# Designing a minibinder against ATP synthase subunit delta

The target was ATP synthase subunit delta from Ignavibacteriota.

Target sequence: MINYRIVKRYAQAIFGSLQDSQVEVVYLDLQYVKATIDQSKDLRALLQSPVVSHNKKQEILREIYSEHISTQTLDFLMLVAEKRRENMLEGIIEAFQELYYEFMNMMPIECSTAVEIQEDLKVQLSQNIANQVQKVVVADFKVKPELKGGAVVKIDDRMYDGSVRRQLELLYKRLAGAEMPVSLQNKLGFSAAARTTT

Starting binder: SAEEKLKETWKEFLEFAKEAKKNGISLPEAYEELRKFLYKLKKNMKELKEEEGISESEAKEIFFEFMKFLIIYFKILPFPKKQ

The two are predicted to dock like this:
Amino acid sequence: MINYRIVKRYAQAIFGSLQDSQVEVVYLDLQYVKATIDQSKDLRALLQSPVVSHNKKQEILREIYSEHISTQTLDFLMLVAEKRRENMLEGIIEAFQELYYEFMNMMPIECSTAVEIQEDLKVQLSQNIANQVQKVVVADFKVKPELKGGAVVKIDDRMYDGSVRRQLELLYKRLAGAEMPVSLQNKLGFSAAARTTT
Amino acid sequence: SAEEKLKETWKEFLEFAKEAKKNGISLPEAYEELRKFLYKLKKNMKELKEEEGISESEAKEIFFEFMKFLIIYFKILPFPKKQ
Repeated sequence: MINYRIVKRYAQAIFGSLQDSQVEVVYLDLQYVKATIDQSKDLRALLQSPVVSHNKKQEILREIYSEHISTQTLDFLMLVAEKRRENMLEGIIEAFQELYYEFMNMMPIECSTAVEIQEDLKVQLSQNIANQVQKVVVADFKVKPELKGGAVVKIDDRMYDGSVRRQLELLYKRLAGAEMPVSLQNKLGFSAAARTTT
Repeated sequence: SAEEKLKETWKEFLEFAKEAKKNGISLPEAYEELRKFLYKLKKNMKELKEEEGISESEAKEIFFEFMKFLIIYFKILPFPKKQ
């Protein structure tokens, strides 16, 4: 059982200690850590163990991650172990992700379908949802055969302006291409006419 | 130029994403590769700032918009899940 208040306070403290330039690296590193925990029963069991010393857990985490994540993220893992909160690490990472999405003005959604859908349809569904909520949408797609048809979508209610919607549409159109998103080109002003083509 | 390098970085990311789908890589490996693209983007943005004379604030804003697109695109790709 994860204590939501403790988990959230750790995530807020770590996030608040970061400069804006560090936030993206720590986010990606923490996603790497979560993915390795999801793939290893032994690592998950270690983090939950009451018999392995916190000092030993700290040493093992350093050995696993020192060459795979930034020093900033490694220091965060060491702090969690020092405070004896290793068993809450996955929850802390999830809470950090929520703060990161808020910082980036992105809305996470979970879309469940009865059968696996093609990437083109995933893009179309994500775009349709983004248009409805007028936010930049980060969709996680899951298959739940028990639905027998249709889709179930979980949405966190936040509103964006229309420029975010346009950026998302341009990204979806470029999924098959090898070009920079038009919004980035326009902001950079690299074309002599680019500033008037939005 | 810095603009051409930024376009090449985006192109390389999209090609990585296509190959990752075709060949299948683990989710941890995918995040390690995305981290490499992050560092390359930071380098490209520093060079763009120096060549085009954009402010720190403008460079940061452009970088964040690019990161949003990378994250969205990464999430749409079907990476293998733990077996």

All structures and binding outcomes here were computed, not measured.

Design 1 made the swaps R35→W/I71→T. Binder R35 had formed a salt bridge with target D29, hydrogen-bonded to the H68 backbone and touched I69, while binder I71 lay against target Y100 and M106. Predicted affinity decreased sharply, and the binder could not be placed reliably. Losing either the charge pair or the hydrophobic contact could have been responsible.

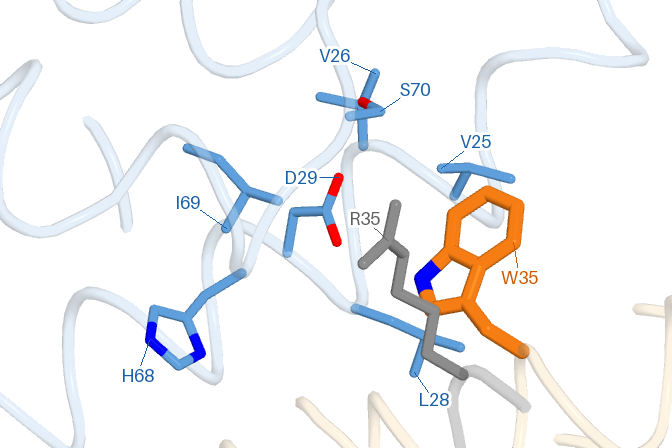
R35→W overlaid on the earlier pose near target D29, H68 and I69, with the old side chain gray, the new one orange and target residues blue. Throughout, dashed lines are the polar contacts of just the one model drawn; only those that persist from model to model count as bonds in the text.

Design 2 changed only the binder's partner for target D29, with R35→K. Predicted affinity fell far below the start, and the placement was uncertain. Lysine kept the positive charge, so arginine's longer reach and multiple hydrogen-bond donors probably mattered.

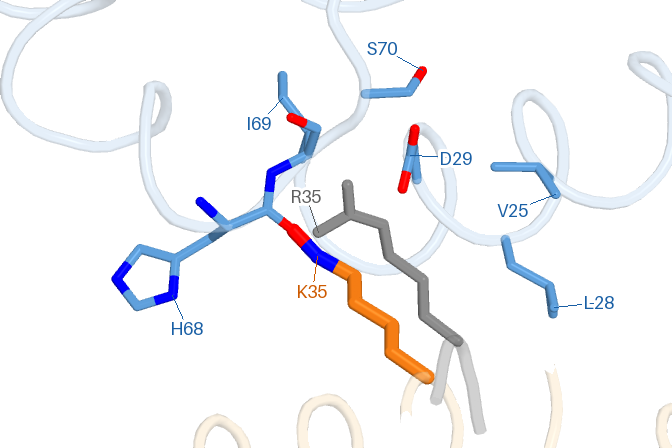
R35→K near target D29, H68 and I69.

Design 3 combined L38→I/Y73→W. Binder L38, in helix 2, had rested on target E24, V25 and L28, whereas Y73 had no consistent partner. A large decrease in predicted affinity followed, with no dependable binding mode. Isoleucine's branching near the backbone or tryptophan's bulk may have interfered.

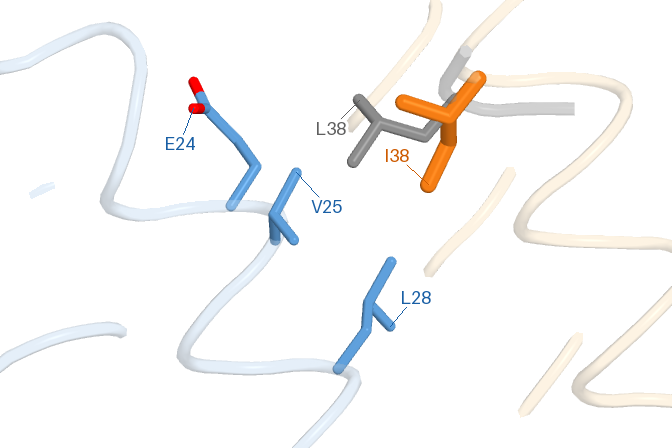
L38→I beside target E24, V25 and L28.

Design 4 tested P28→A in binder helix 2, where proline had nestled among target Y32, A35, T36 and Q39. Predicted affinity decreased greatly, and the complex was poorly defined. Alanine probably supplied neither the ring's contact surface nor its backbone rigidity.

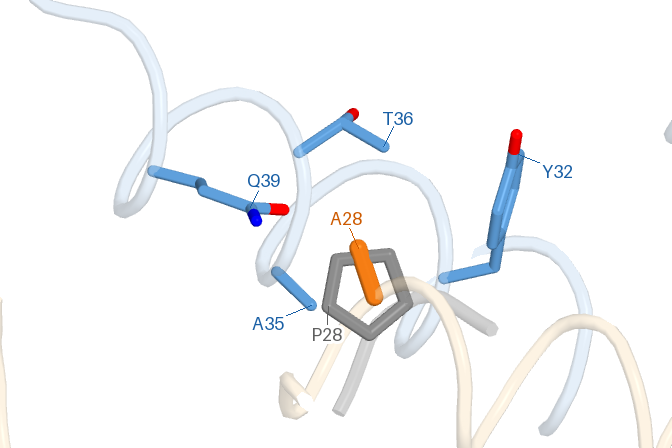
P28→A among target Y32, A35, T36 and Q39.

Design 5 introduced L6→S in binder helix 1, replacing a leucine that touched target M180. The result was a steep decrease in predicted affinity and an unreliable placement. Small, polar serine would be a poor substitute against a methionine.

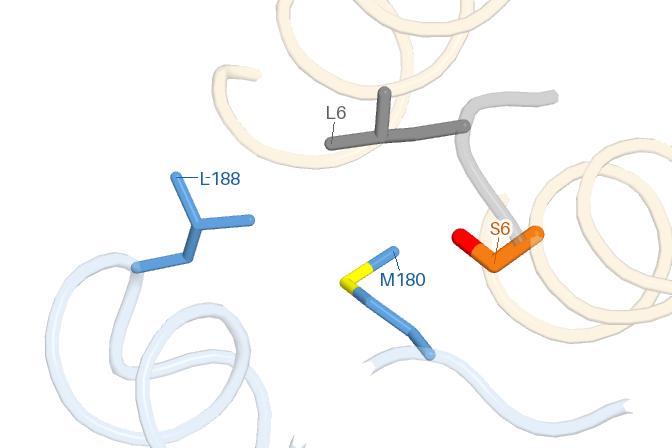
L6→S overlaid on the earlier pose near target M180 and L188.

Design 6 carried Y31→Q. The binder's tyrosine had lain against Q31 and Y32 of the target. Predicted affinity decreased markedly, and no clear arrangement emerged. Flexible glutamine probably could not replace the broad, flat face of the ring.

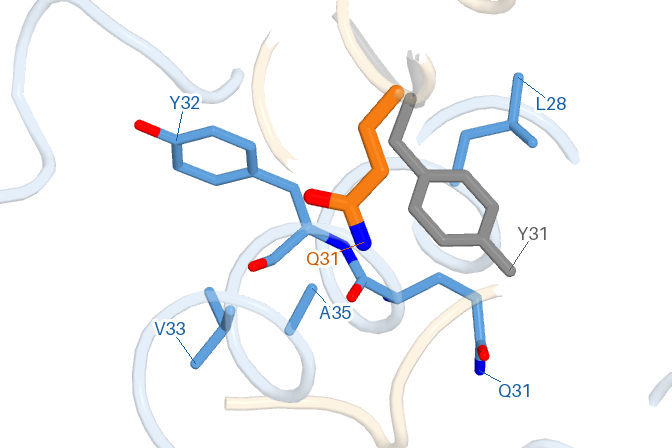
Y31→Q overlaid on the earlier pose near target Q31 and Y32.

Design 7 made E3→W in binder helix 1, at a position without a lasting target contact. Predicted affinity decreased sharply, and the placement was again uncertain. The contacts did not explain this, though it hinted that the starting complex was easily disturbed.

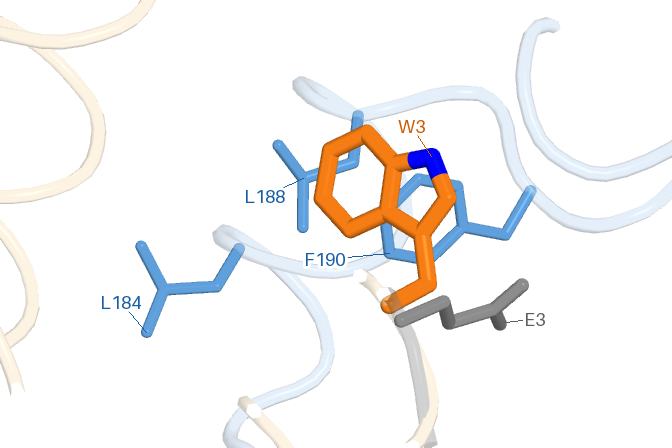
E3→W overlaid on the earlier pose near target L184, L188 and F190.

Design 8 returned to the binder leucine beside target M180, with L6→Q. Predicted affinity showed a large decrease, without a trustworthy model of the complex. Since both small and larger polar residues fared poorly, hydrophobicity seemed important here, whether for the contact or for the binder's own fold.

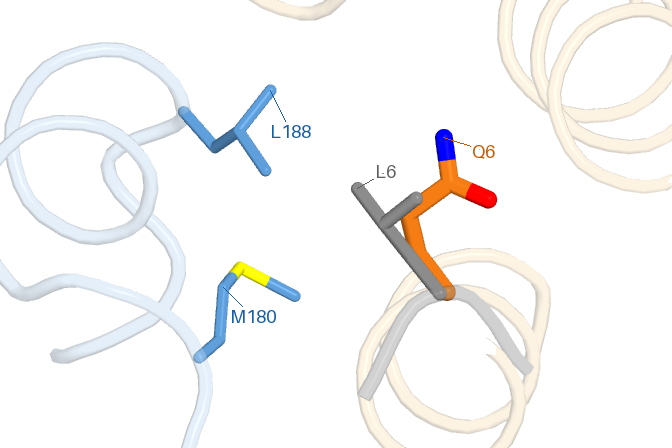
L6→Q overlaid on the earlier pose near target M180 and L188.

Design 9 paired E61→D/I76→P in binder helix 3. E61 had formed a salt bridge with target K187, and I76 had touched target V123. Predicted affinity decreased heavily, and the binder found no reliable position. Aspartate has less reach than glutamate and proline can disrupt a helix, so either swap might have contributed.

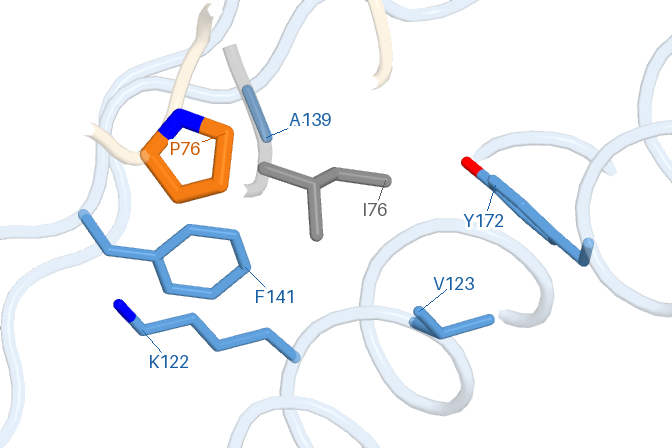
I76→P overlaid on the earlier pose near target K122, V123 and F141.

Design 10 tested E32→L in binder helix 2, where glutamate had leaned on target Y32 and hydrogen-bonded to target H68. Predicted affinity increased greatly, making this the best design so far, and the swap was carried forward. Leucine kept the Y32 contact without the hydrogen bond, and binder K21 no longer fitted closely against target E119. A nonpolar side chain probably suited the aromatic ring better and avoided the cost of partly burying a charge.

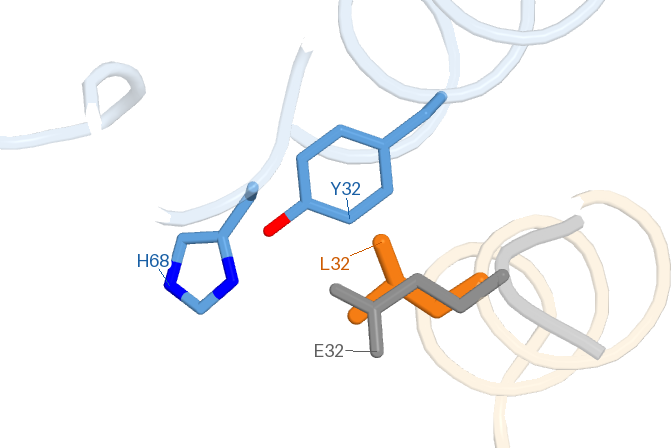
E32→L beside target Y32 and H68.

Design 11 added P28→S, replacing the binder proline that met target Y32, A35, T36 and Q39. Against design 10, predicted affinity decreased steeply, and the binding mode became uncertain. Like alanine, serine lacked the rigid ring that this site appeared to favor.

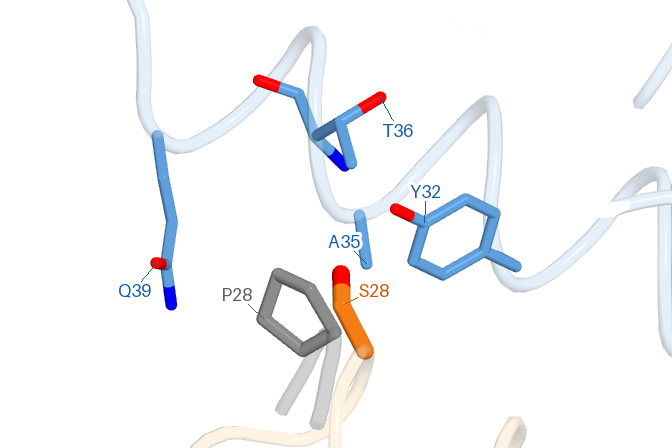
P28→S overlaid on the earlier pose among target Y32, A35, T36 and Q39.

Design 12 applied L38→F/F63→N to design 10. Binder L38 had touched target E24, V25 and L28, and binder F63 had also touched E24. There was a large decrease in predicted affinity. F38 kept the same neighbors, N63 hydrogen-bonded to E24, and binder M67 reached target L28. However, binder K42 lost its hydrogen bond to the target S21 backbone, and binder K7 left target M180. Crowding at position 38 or loss of the ring at 63 may have shifted the helices.

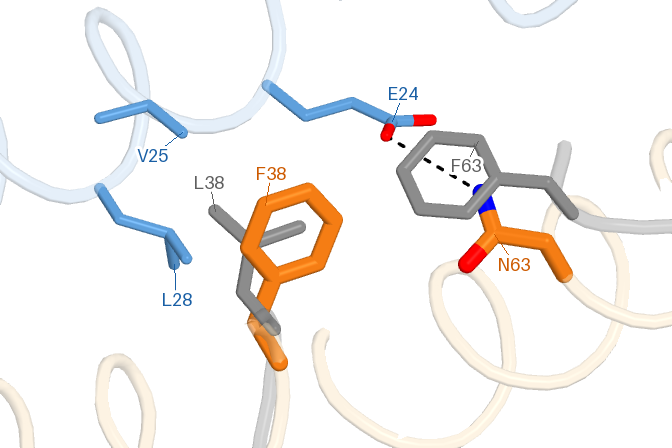
L38→F/F63→N beside target E24, V25 and L28.

Design 13 made I72→Q in binder helix 3, where isoleucine had contacted target M106 and V136. Predicted affinity was essentially unchanged from design 10, and the swap was not kept. Glutamine retained V136, lost M106 and hydrogen-bonded to the target V137 backbone. Binder F69 and I76 gained contacts with target V136 and F141, respectively, while binder K7 and M67 lost theirs with target M180 and E24. The gains and losses apparently balanced.

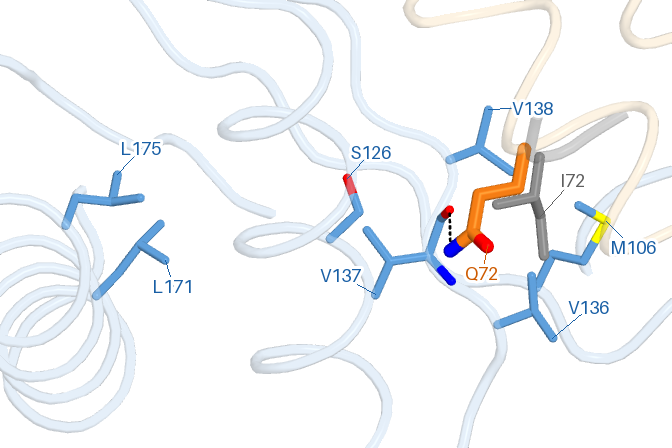
I72→Q near target M106, V136 and V137.

Design 14 combined L27→F/K81→L. Binder L27 had sat against target A35, and K81, in the binder's final loop, had only brushed target Q39. Predicted affinity decreased substantially relative to design 10. F27 merely grazed A35, L81 had no persistent partner, and binder L34 and F64 lost contact with target L28 and E24, respectively. The larger ring may have unseated helix 2, although its effect was not isolated.

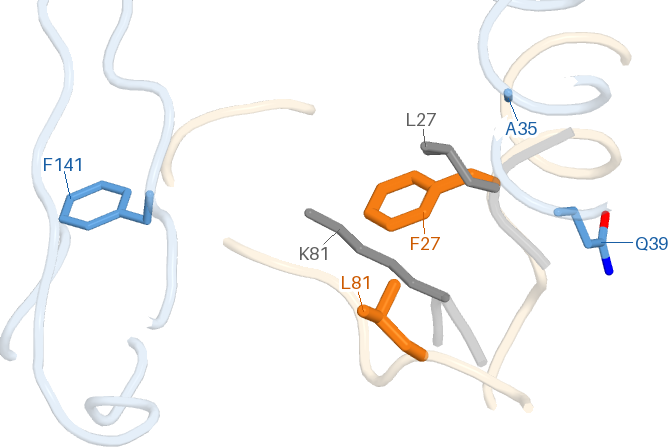
L27→F/K81→L with target A35, Q39 and F141.

Design 15 tried R35→S/Y73→L. In design 10, binder R35 paired with target D29 and touched I69, and binder Y73 rested on target L175. Predicted affinity dropped far below that design, leaving no convincing placement. Serine could not form the salt bridge, consistent with the earlier losses on replacing arginine, but Y73→L may also have contributed.

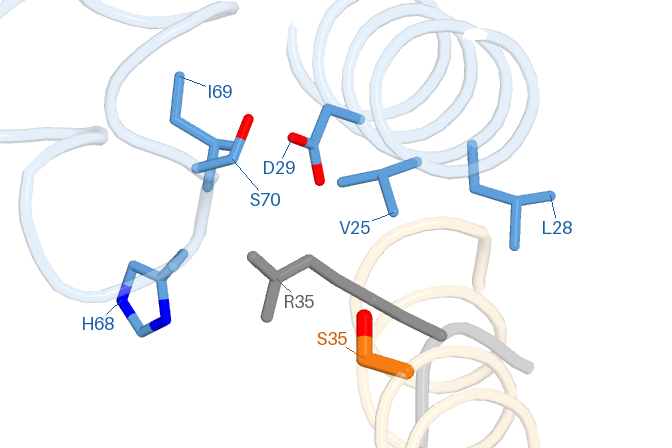
R35→S overlaid on the earlier pose near target D29, H68 and I69.

Design 16 introduced L38→M/F69→H. Binder L38 had lain on target E24, V25 and L28, and binder F69 on target P181. Predicted affinity increased over design 10, and both swaps were kept. M38 held the same neighbors, whereas H69 made no stable contact. Binder K7 and W10 let go of target M180, and binder L14 of target A178. Flexible, unbranched methionine may have fitted better than leucine, isoleucine or phenylalanine, but position 38 was never changed alone, so neither swap could take the credit.

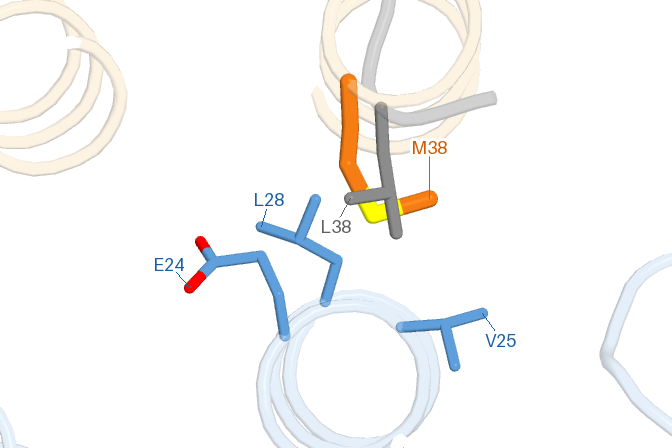
L38→M beside target E24, V25 and L28.

Design 16 was the best overall, carrying E32→L/L38→M/F69→H. Its predicted affinity was far above the start, and its interface was modelled with confidence.

Final binder: SAEEKLKETWKEFLEFAKEAKKNGISLPEAYLELRKFMYKLKKNMKELKEEEGISESEAKEIFFEFMKHLIIYFKILPFPKKQ

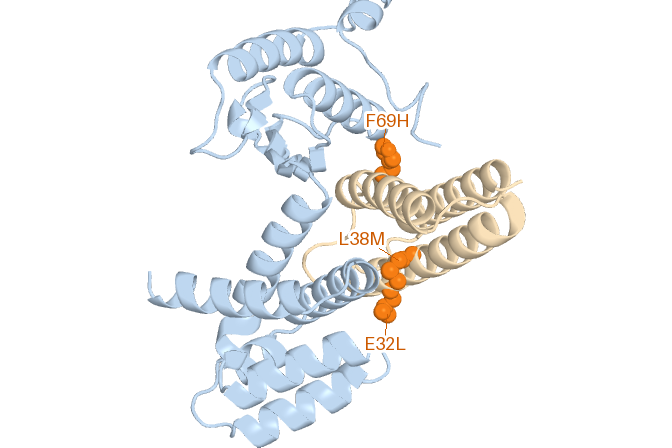
The final complex, with the target pale blue, the binder pale orange and side chains that differ from the start as orange spheres.

The predictions favored a binder whose helix 2 presented a largely nonpolar face to the target helix running from E24 to Q39. On the binder, this meant proline at 28, an aromatic ring at 31, leucine rather than glutamate at 32, and arginine at 35 to pair with target D29. Leucine at 27 and methionine at 38 completed that face, on less direct evidence.

Binder helix 3 added hydrophobic contacts, with F64 on target F103 and M104, I71 on Y27 and Y100, and I76 on K122 and F141, while position 72 tolerated glutamine. Binder K21 and K60 formed salt bridges with target E119 and D20. Contacts around target M180 were absent from the final interface, although the starting design had not tolerated polar residues at binder position 6.

The predictions argued against those polar swaps, tryptophan at binder position 3, small substitutes for P28, glutamine in place of Y31, and any tested replacement of R35, even lysine.